Our target is an OmpR/PhoB-type domain-containing protein from Paenibacillus.

Here is the target sequence: MKINFNSIRILEEVIVGKNLSFHFAGHYIVRNGEVNLLTLTENKLLVFFITNIGKRISIKEIIKYMEKHSLYCSEQNLYVYISRLRKKLENDPKNPEFLINMRPGYIFLLENSNEHTT

And here is the starting minibinder: MSPPELTRNLAILVSAVARHPLAPKAARLVEKAAKVKDPEEHERIADEIRRLLPEAMEDIVANN

Co-folded model of the target and the binder:
């Protein structure tokens, strides 16, 4: 059996949790083997959250980031984007474990952040 | 999130952008973060990595 030269790392993929991966170049999430496509806006927003892993991102910072990328964003439509991302990302969107409210904004965590997994 | 846990998570992200020209610089910062004991210095290094990662990922997306 050969290990291919990419067996240790999966390019352009972030393992978010068990059976959950974000494929940012392809604009999709795989959850429990099912592919969930992301819109351009959703993909860009998720890239922003995941690259700021473990750090609270304020609503103002999110709006500034989206406007920098020529995407209209208000507090109200941000709420819609968060809801749509959670439906694709979370096992239970009403009880999120990855994209979490942290007033006055949000924080993104990977599943391996849970120290009580055993 | 503890400093070792954050460092590990940042390493995962750097690995995801391994082909990008910024990845070597980000990887060196991850190595530095792994050696730092002061939580404030650790967070400063983490923020430096976070500034590089969006650029790398966005560039990969744009050139896909």
């Amino acid at each position: 059996m050969k290990i291919n030269f990419n067996s240790i790392r999966i390019l352009e993929e972030v393992i978010v949790g068990k059976n959950l991966s974000f494929h940012f170049a392809g604009h999709y999430i795989v959850r429990n083997g099912e592919v969930n496509l992301l819109t351009l806006t959703e993909n860009k927003l998720l890239v922003f959250f995941i690259t700021n892993i473990g750090k609270r991102i304020s609503i103002k910072e999110i709006i500034k980031y989206m406007e920098k990328h020529s995407l209209y964003c208000s507090e109200q439509n941000l709420y819609v984007y968060i809801s749509r991302l959670r439906k694709k990302l979370e096992n239970d969107p009403k009880n999120p474990e990855f994209l979490i409210n942290m007033r006055p904004g949000y924080i993104f965590l990977l599943e391996n952040s849970n120290e009580h997994t055993t | 999130m503890s400093p070792p846990e954050l460092t590990r998570n940042l390493a995962i992200l750097v690995s995801a952008v391994a082909r990008h020209p910024l990845a070597p610089k980000a990887a060196r910062l991850v190595e530095k973060a792994a050696k730092v004991k002061d939580p404030e210095e650790h967070e400063r290094i983490a923020d430096e990595i976070r500034r590089l990662l969006p650029e790398a990922m966005e560039d990969i997306v744009a050139n896909n």

Every structure and outcome we discuss is a computed prediction, and none is an experimental finding.

## Step 1: Arg28Lys

We begin in the binder's second helix, where Arg28 has no lasting contact with the target. When it comes to Arg28Lys, predicted binding stays about where it was. Lysine makes no lasting contact either, and trading one positive charge for another away from the interface probably changes little. The starting design remains our baseline.

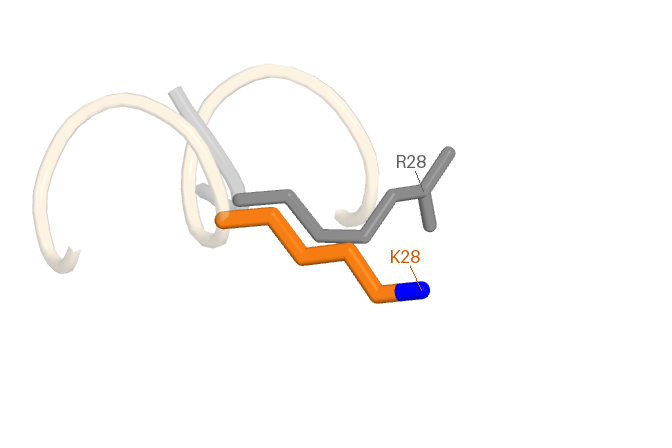
Arg28Lys, with the old side chain in gray and the new in orange; target residues, blue in these close-ups, are too distant to appear here. These views use one predicted model apiece and draw its polar contacts as dashes; the description keeps to bonds found in a majority of the models.

## Step 2: Leu53Lys

Next is Leu53Lys, in the binder's third helix, where leucine rests against the target's Thr51. This variant is predicted to perform far worse than the baseline. No reliable bound arrangement emerges, so we have no new contacts to read. Perhaps a flexible, charged side chain cannot replace leucine's nonpolar fit. We keep leucine.

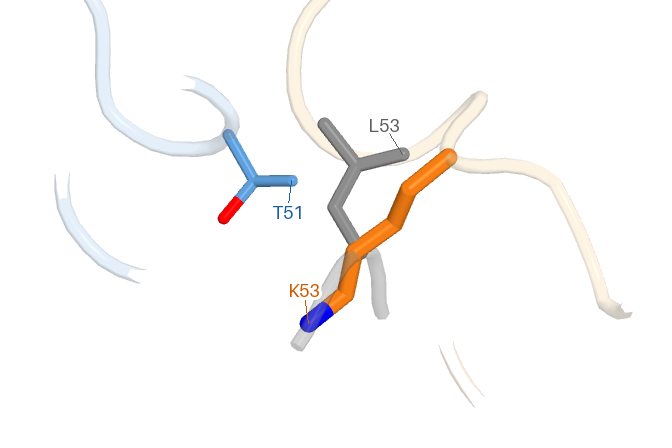
Leu53Lys beside the target's Thr51.

## Step 3: Leu13Tyr

In the first helix, the binder's Leu13 sits against a hydrophobic patch formed by the target's Val14, Ile50 and Ile53. Modelling Leu13Tyr suggests poorer binding. Tyrosine reaches the same residues, but the binder adopts a different pose, plausibly to make room for the ring. The baseline stands.

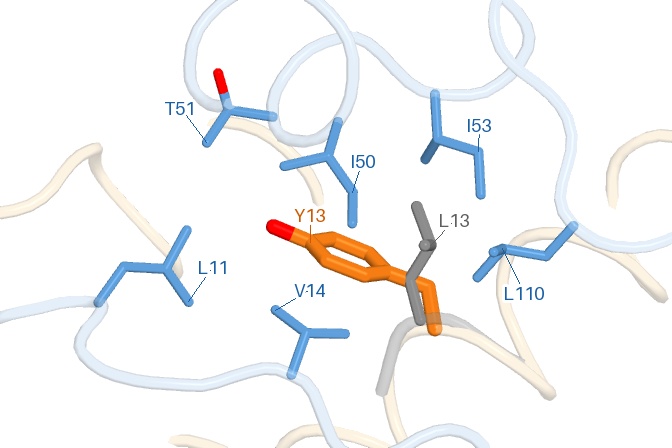
Leu13Tyr, with the old binder laid onto the new pose, near the target's Val14, Ile50 and Ile53.

## Step 4: Asn9Gln and Met57Phe

Here we make two edits together. The binder's Asn9, in the first helix, touches the target's Ile53 and Leu110, while its Met57, in the third, lies against Phe24, Val47, Ile50 and Thr51. With Asn9Gln and Met57Phe, predicted binding gets much worse.

Gln9 keeps its neighbors and adds a hydrogen bond to the backbone of the target's Leu110. Phe57 picks up the target's Val14 but gives up Val47 and Ile50. The binder shifts, its Ala16 and Ile60 leave the target's Phe24, and its Arg19 loses a salt bridge to Glu12. This step alone cannot tell us which edit is responsible, and we keep neither.

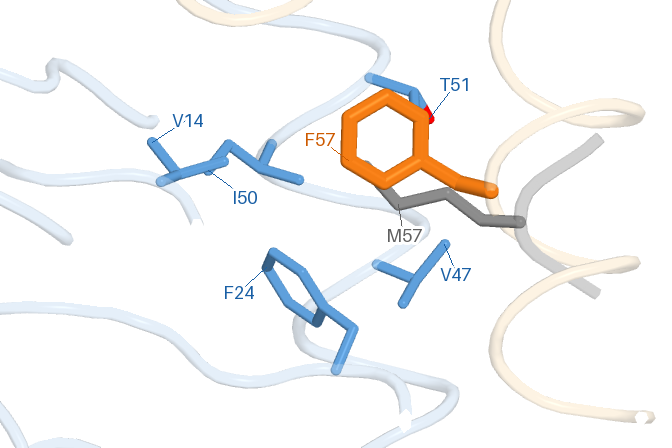
Met57Phe among the target's Val14, Phe24, Val47, Ile50 and Thr51.

## Step 5: Met57Phe and Val61Ile

Now we pair Met57Phe with Val61Ile. The binder's Met57 has the neighbors we just saw, and Val61, one turn along the helix, touches the target's Phe24 and His27. Against the target, this variant is predicted to perform better than the baseline.

Phe57 meets the target's Val14, Phe24 and Thr51, Ile61 keeps only Phe24, and the binder's Met1 reaches Leu109. A rigid aromatic ring may suit this largely nonpolar surface, though we cannot divide the credit between the edits. Both go into our new baseline.

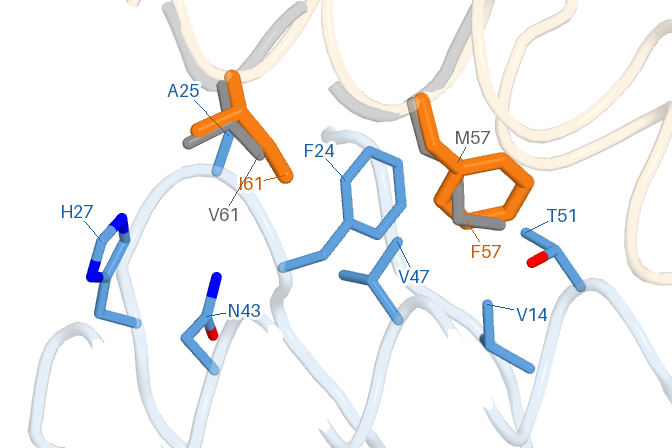
Met57Phe and Val61Ile near the target's Val14, Phe24, His27 and Thr51.

## Step 6: Asn9Gln

We return to the binder's Asn9, beside the target's Ile53 and Leu110, and make Asn9Gln alone. The prediction suggests much poorer binding. Glutamine again hydrogen-bonds to the backbone of Leu110, and again the binder's Ile60 loses the target's Phe24. The longer side chain may gain its bond at the expense of the fit elsewhere, which makes it the likely culprit in step 4. Asparagine stays.

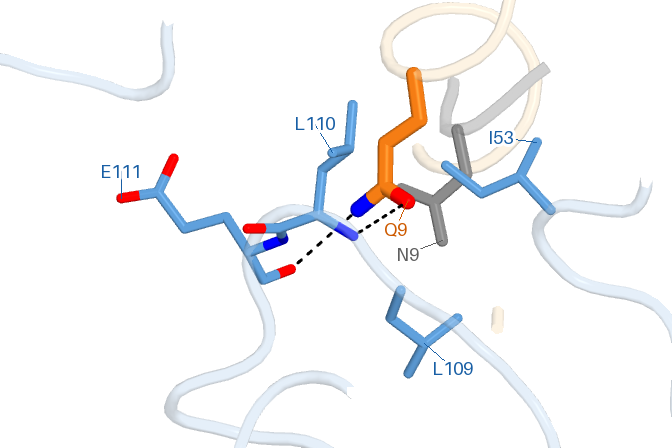
Asn9Gln near the target's Ile53, Leu109 and Leu110.

## Step 7: Leu10Phe

Next door, the binder's Leu10 also leans on the target's Ile53. When it comes to Leu10Phe, predicted binding gets much worse. The ring still touches Ile53, but the binder's Ile12 loses the target's Leu110, and its Arg19 no longer nestles against Glu12. The added bulk may disturb how the first helix sits. We keep leucine.

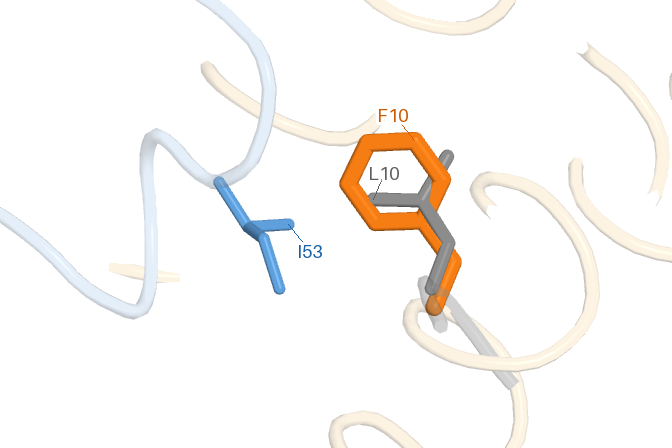
Leu10Phe beside the target's Ile53.

## Step 8: Ala18Ser

The binder's Ala18 lies in a loop, without any persistent target contact. The Ala18Ser variant is predicted to perform on par with the baseline. Serine also stays clear of the target, so its hydroxyl presumably has little to affect. We do not carry it forward.

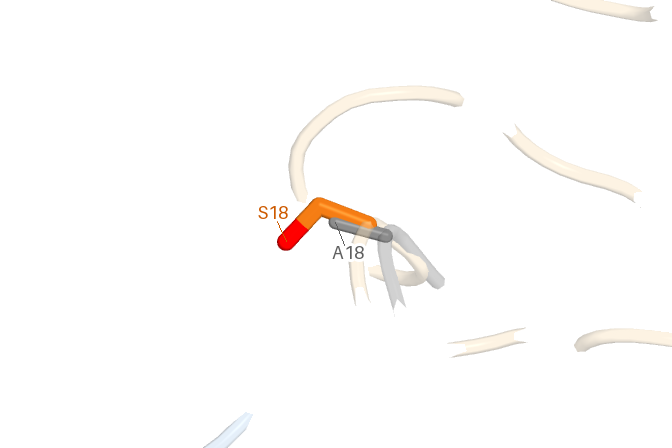
Ala18Ser, with no target residue close enough to be drawn.

## Step 9: Glu58Leu

In the current baseline, Glu58 on the binder's third helix only grazes the target's Tyr65 and His69. Modelling Glu58Leu suggests essentially unchanged binding. Leucine settles against the target's Lys44, Val47 and His69. Elsewhere, the binder's Val17 gains the target's Phe24 while its Met1 loses Leu109. These changes may simply balance out, and we stay with glutamate.

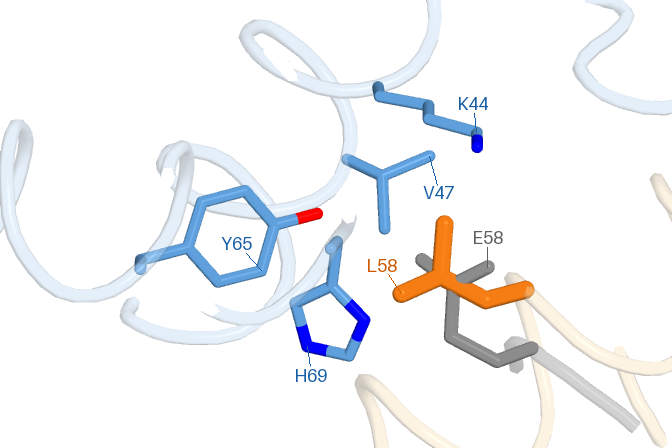
Glu58Leu near the target's Lys44, Val47, Tyr65 and His69.

## Step 10: Leu53Ile

Back at the binder's Leu53, which rests on the target's Thr51, we try its isomer. With Leu53Ile, predicted binding gets much worse. Isoleucine hardly reaches Thr51 and the pose shifts. Despite some new contacts, the binder's Leu13 loses the target's Val14, and its Arg19 loses the salt bridge to Glu12.

Isoleucine is similarly hydrophobic but branches closer to the backbone. Taken with the lysine result, this suggests that leucine's particular shape matters, and we keep it.

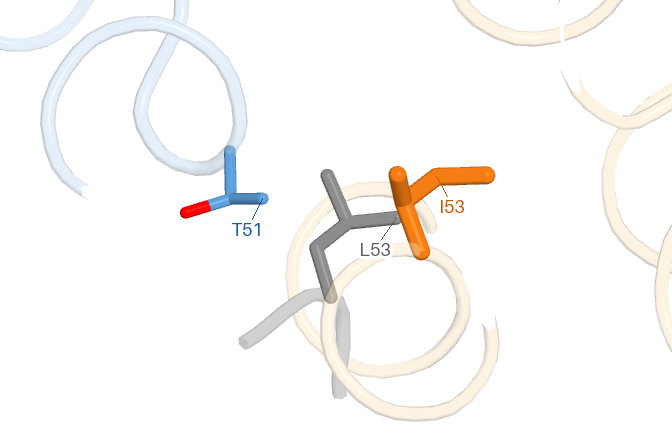
Leu53Ile beside the target's Thr51.

## Step 11: Leu13Phe

Now we make Leu13Phe, where the binder's leucine meets the target's Val14, Ile50 and Ile53. This variant is predicted to perform far worse than the baseline. Phenylalanine keeps those partners and adds the target's Leu110, but the binder's Ile12 loses Leu110 and its Ile60 loses Glu12. Since this ring has no hydroxyl, size or shape looks like the problem it shares with tyrosine. Leucine stays.

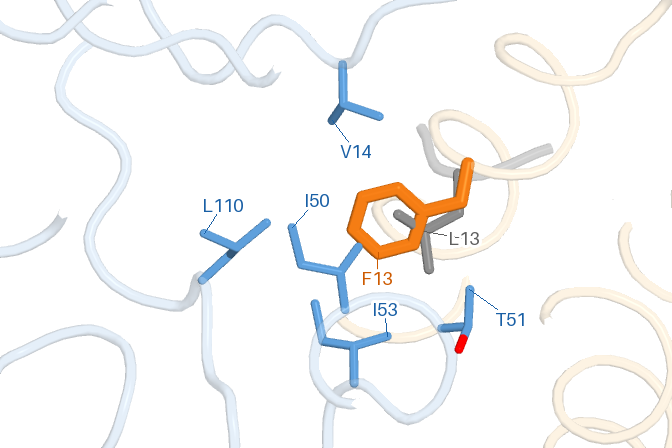
Leu13Phe near the target's Val14, Ile50, Ile53 and Leu110.

## Step 12: Asn9Tyr

Consider again the binder's Asn9, against the target's Ile53 and Leu110. Modelling Asn9Tyr suggests poorer binding. Tyrosine retains both neighbors and extends to the target's Ser113, hydrogen-bonding to its backbone. These contacts do not explain the decline, although, as with glutamine, a larger residue adds a hydrogen bond without helping. The baseline is unchanged.

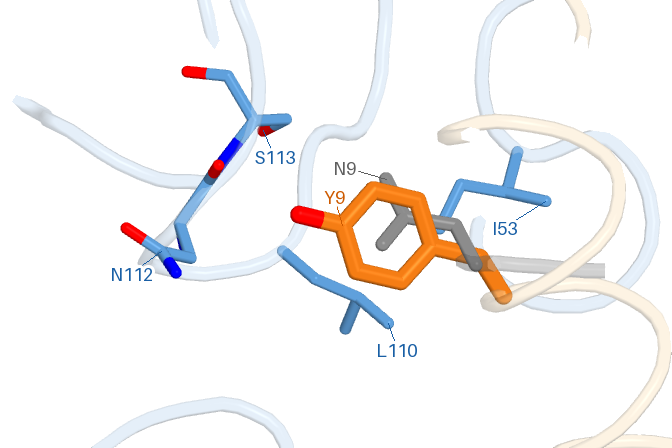
Asn9Tyr near the target's Ile53, Leu110 and Ser113.

## Step 13: Leu13Tyr

We revisit Leu13Tyr, now on the baseline carrying Phe57 and Ile61. The binder's leucine still contacts the target's Val14, Ile50 and Ile53. This time, predicted binding gets much worse.

Tyrosine loses Val14 and the binder shifts. Its Leu6 and Leu10 leave the target's Ile53, and its Asn9 leaves Leu110. A new salt bridge from the binder's Arg8 to the target's Glu111 evidently cannot compensate. Again the ring seems too bulky, and we keep leucine.

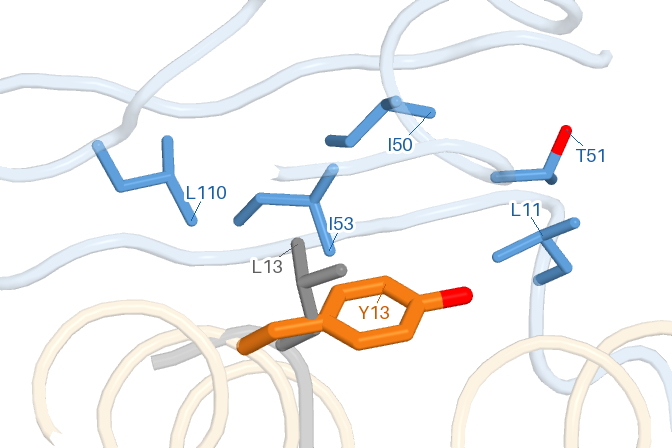
Leu13Tyr, with the old binder laid onto the new pose, near the target's Ile50, Ile53 and Leu110.

## Step 14: Ile61Asn

Near the end of the third helix, the binder's Ile61 lies against the target's Phe24. The Ile61Asn variant is predicted to perform far worse than the baseline. Asparagine leaves Phe24 and merely brushes the target's Lys44. The pose shifts, and even the binder's distant Leu6 and Leu10 lose the target's Ile53. A polar amide probably cannot replace the hydrophobic contact holding this end in place. Isoleucine stays.

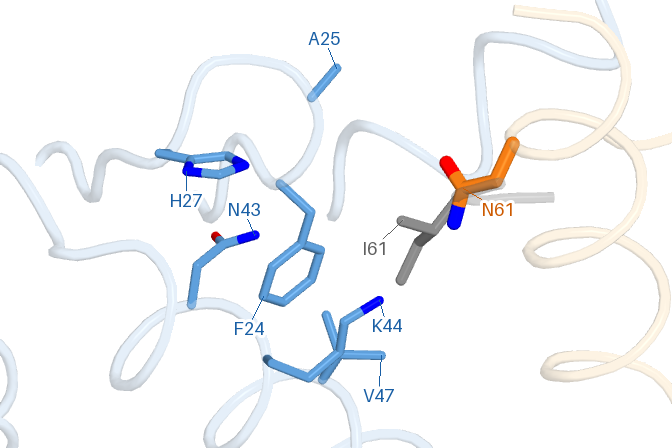
Ile61Asn near the target's Phe24, His27 and Lys44.

## Step 15: Pro54Leu

The binder's Pro54 sits within the third helix and touches the target's Thr51. Modelling Pro54Leu suggests better binding. Leucine keeps Thr51 and reaches the target's Phe48 and Tyr65, while the binder's Glu58 gains a hydrogen bond to His69.

Leucine likely covers aromatic surface that proline could not reach. It also restores a backbone NH, which may steady the helix. This becomes our new baseline.

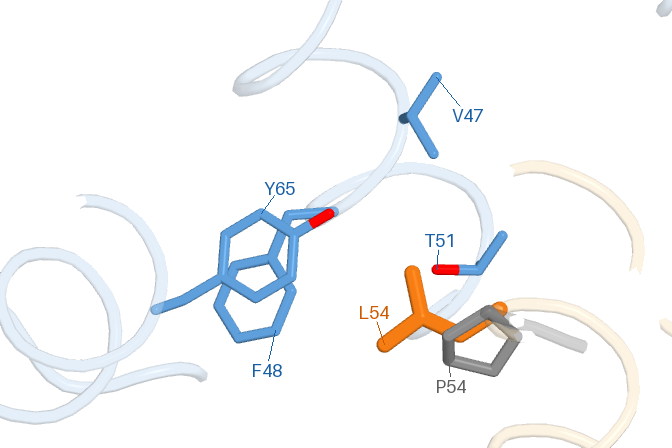
Pro54Leu near the target's Phe48, Thr51 and Tyr65.

## Step 16: Ile61Val

Here we return the binder's Ile61, which contacts the target's Phe24, to its original residue. With Ile61Val, predicted binding stays about where it was. Valine also touches Phe24, so either branched hydrophobic residue seems adequate. That points toward Phe57 as the source of the gain in step 5, although the background now differs. We retain isoleucine.

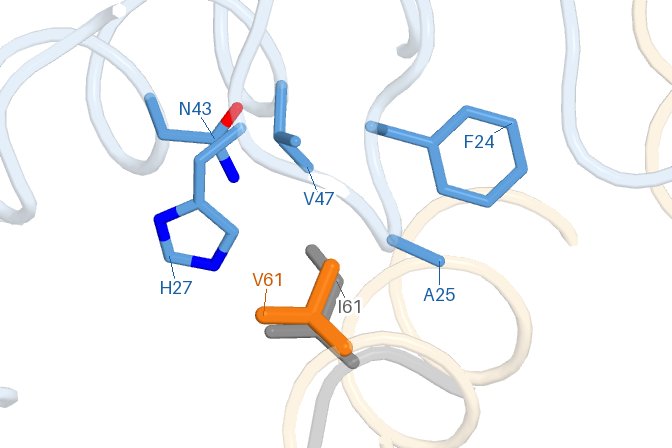
Ile61Val near the target's Phe24, Ala25 and His27.

## Step 17: Arg50Phe and Phe57Met

Both edits fall in the binder's third helix. Arg50 lies along the target's Asn52 and Lys55 and hydrogen-bonds to the backbone of Ile53, while Phe57 now touches Val14, Phe24, Val47 and Thr51. With Arg50Phe and Phe57Met, the variant is predicted to perform worse than the baseline.

Phe50 keeps arginine's side-chain neighbors and adds the target's Thr51, but cannot make the hydrogen bond. Met57 misses the target's Val14, and the binder's Leu10 loses Ile53. Either edit could be responsible, and we keep neither.

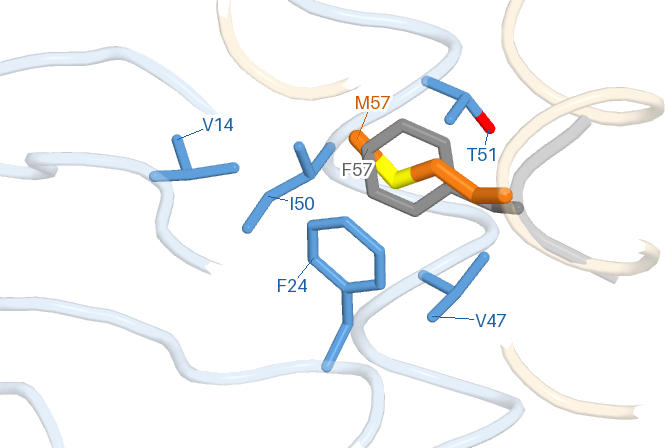
Phe57Met among the target's Val14, Phe24, Val47, Ile50 and Thr51.

## What this target wants

Our best design comes from step 15 and carries Pro54Leu, Met57Phe and Val61Ile. It is predicted to bind far better than the start, with a confidently modelled interface.

Here is its sequence: MSPPELTRNLAILVSAVARHPLAPKAARLVEKAAKVKDPEEHERIADEIRRLLLEAFEDIIANN

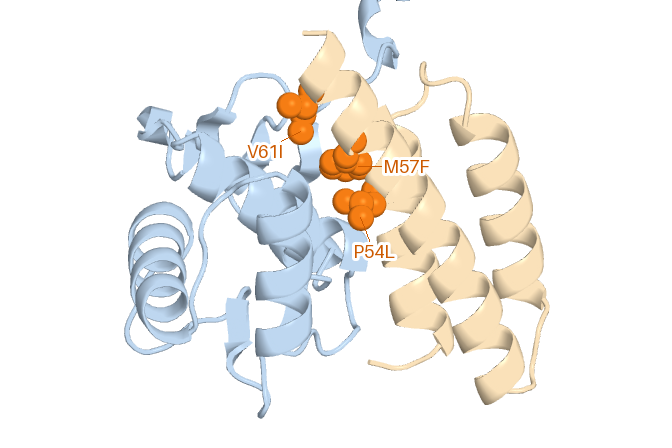
The final complex, with the target in pale blue, the binder in pale orange and side chains that differ from the start as orange spheres.

On the binder's first helix, the predictions favor compact side chains: Leu13 against the target's Val14, Ile50 and Ile53, Leu10 against Ile53, and Asn9 against Ile53 and Leu110.

On its third helix, they favor nonpolar coverage: Leu53 on the target's Thr51, Leu54 reaching Phe48 and Tyr65, and isoleucine or valine at position 61 against Phe24. Phenylalanine probably suits position 57, between the target's Val14, Phe24, Val47 and Thr51, though it was never changed alone.

The final model also retains salt bridges from the binder's Arg19 and Asp47 to the target's Glu12 and Lys55, respectively, and Arg50's backbone hydrogen bond, none tested by an edit of its own. Binder positions 18, 28 and 58 tolerate the replacements we tried.

The predictions argue against rings at binder positions 10 and 13, larger residues at 9, lysine or isoleucine at 53, and a polar residue such as asparagine at 61. They favor added contact where it leaves both helices seated on the target.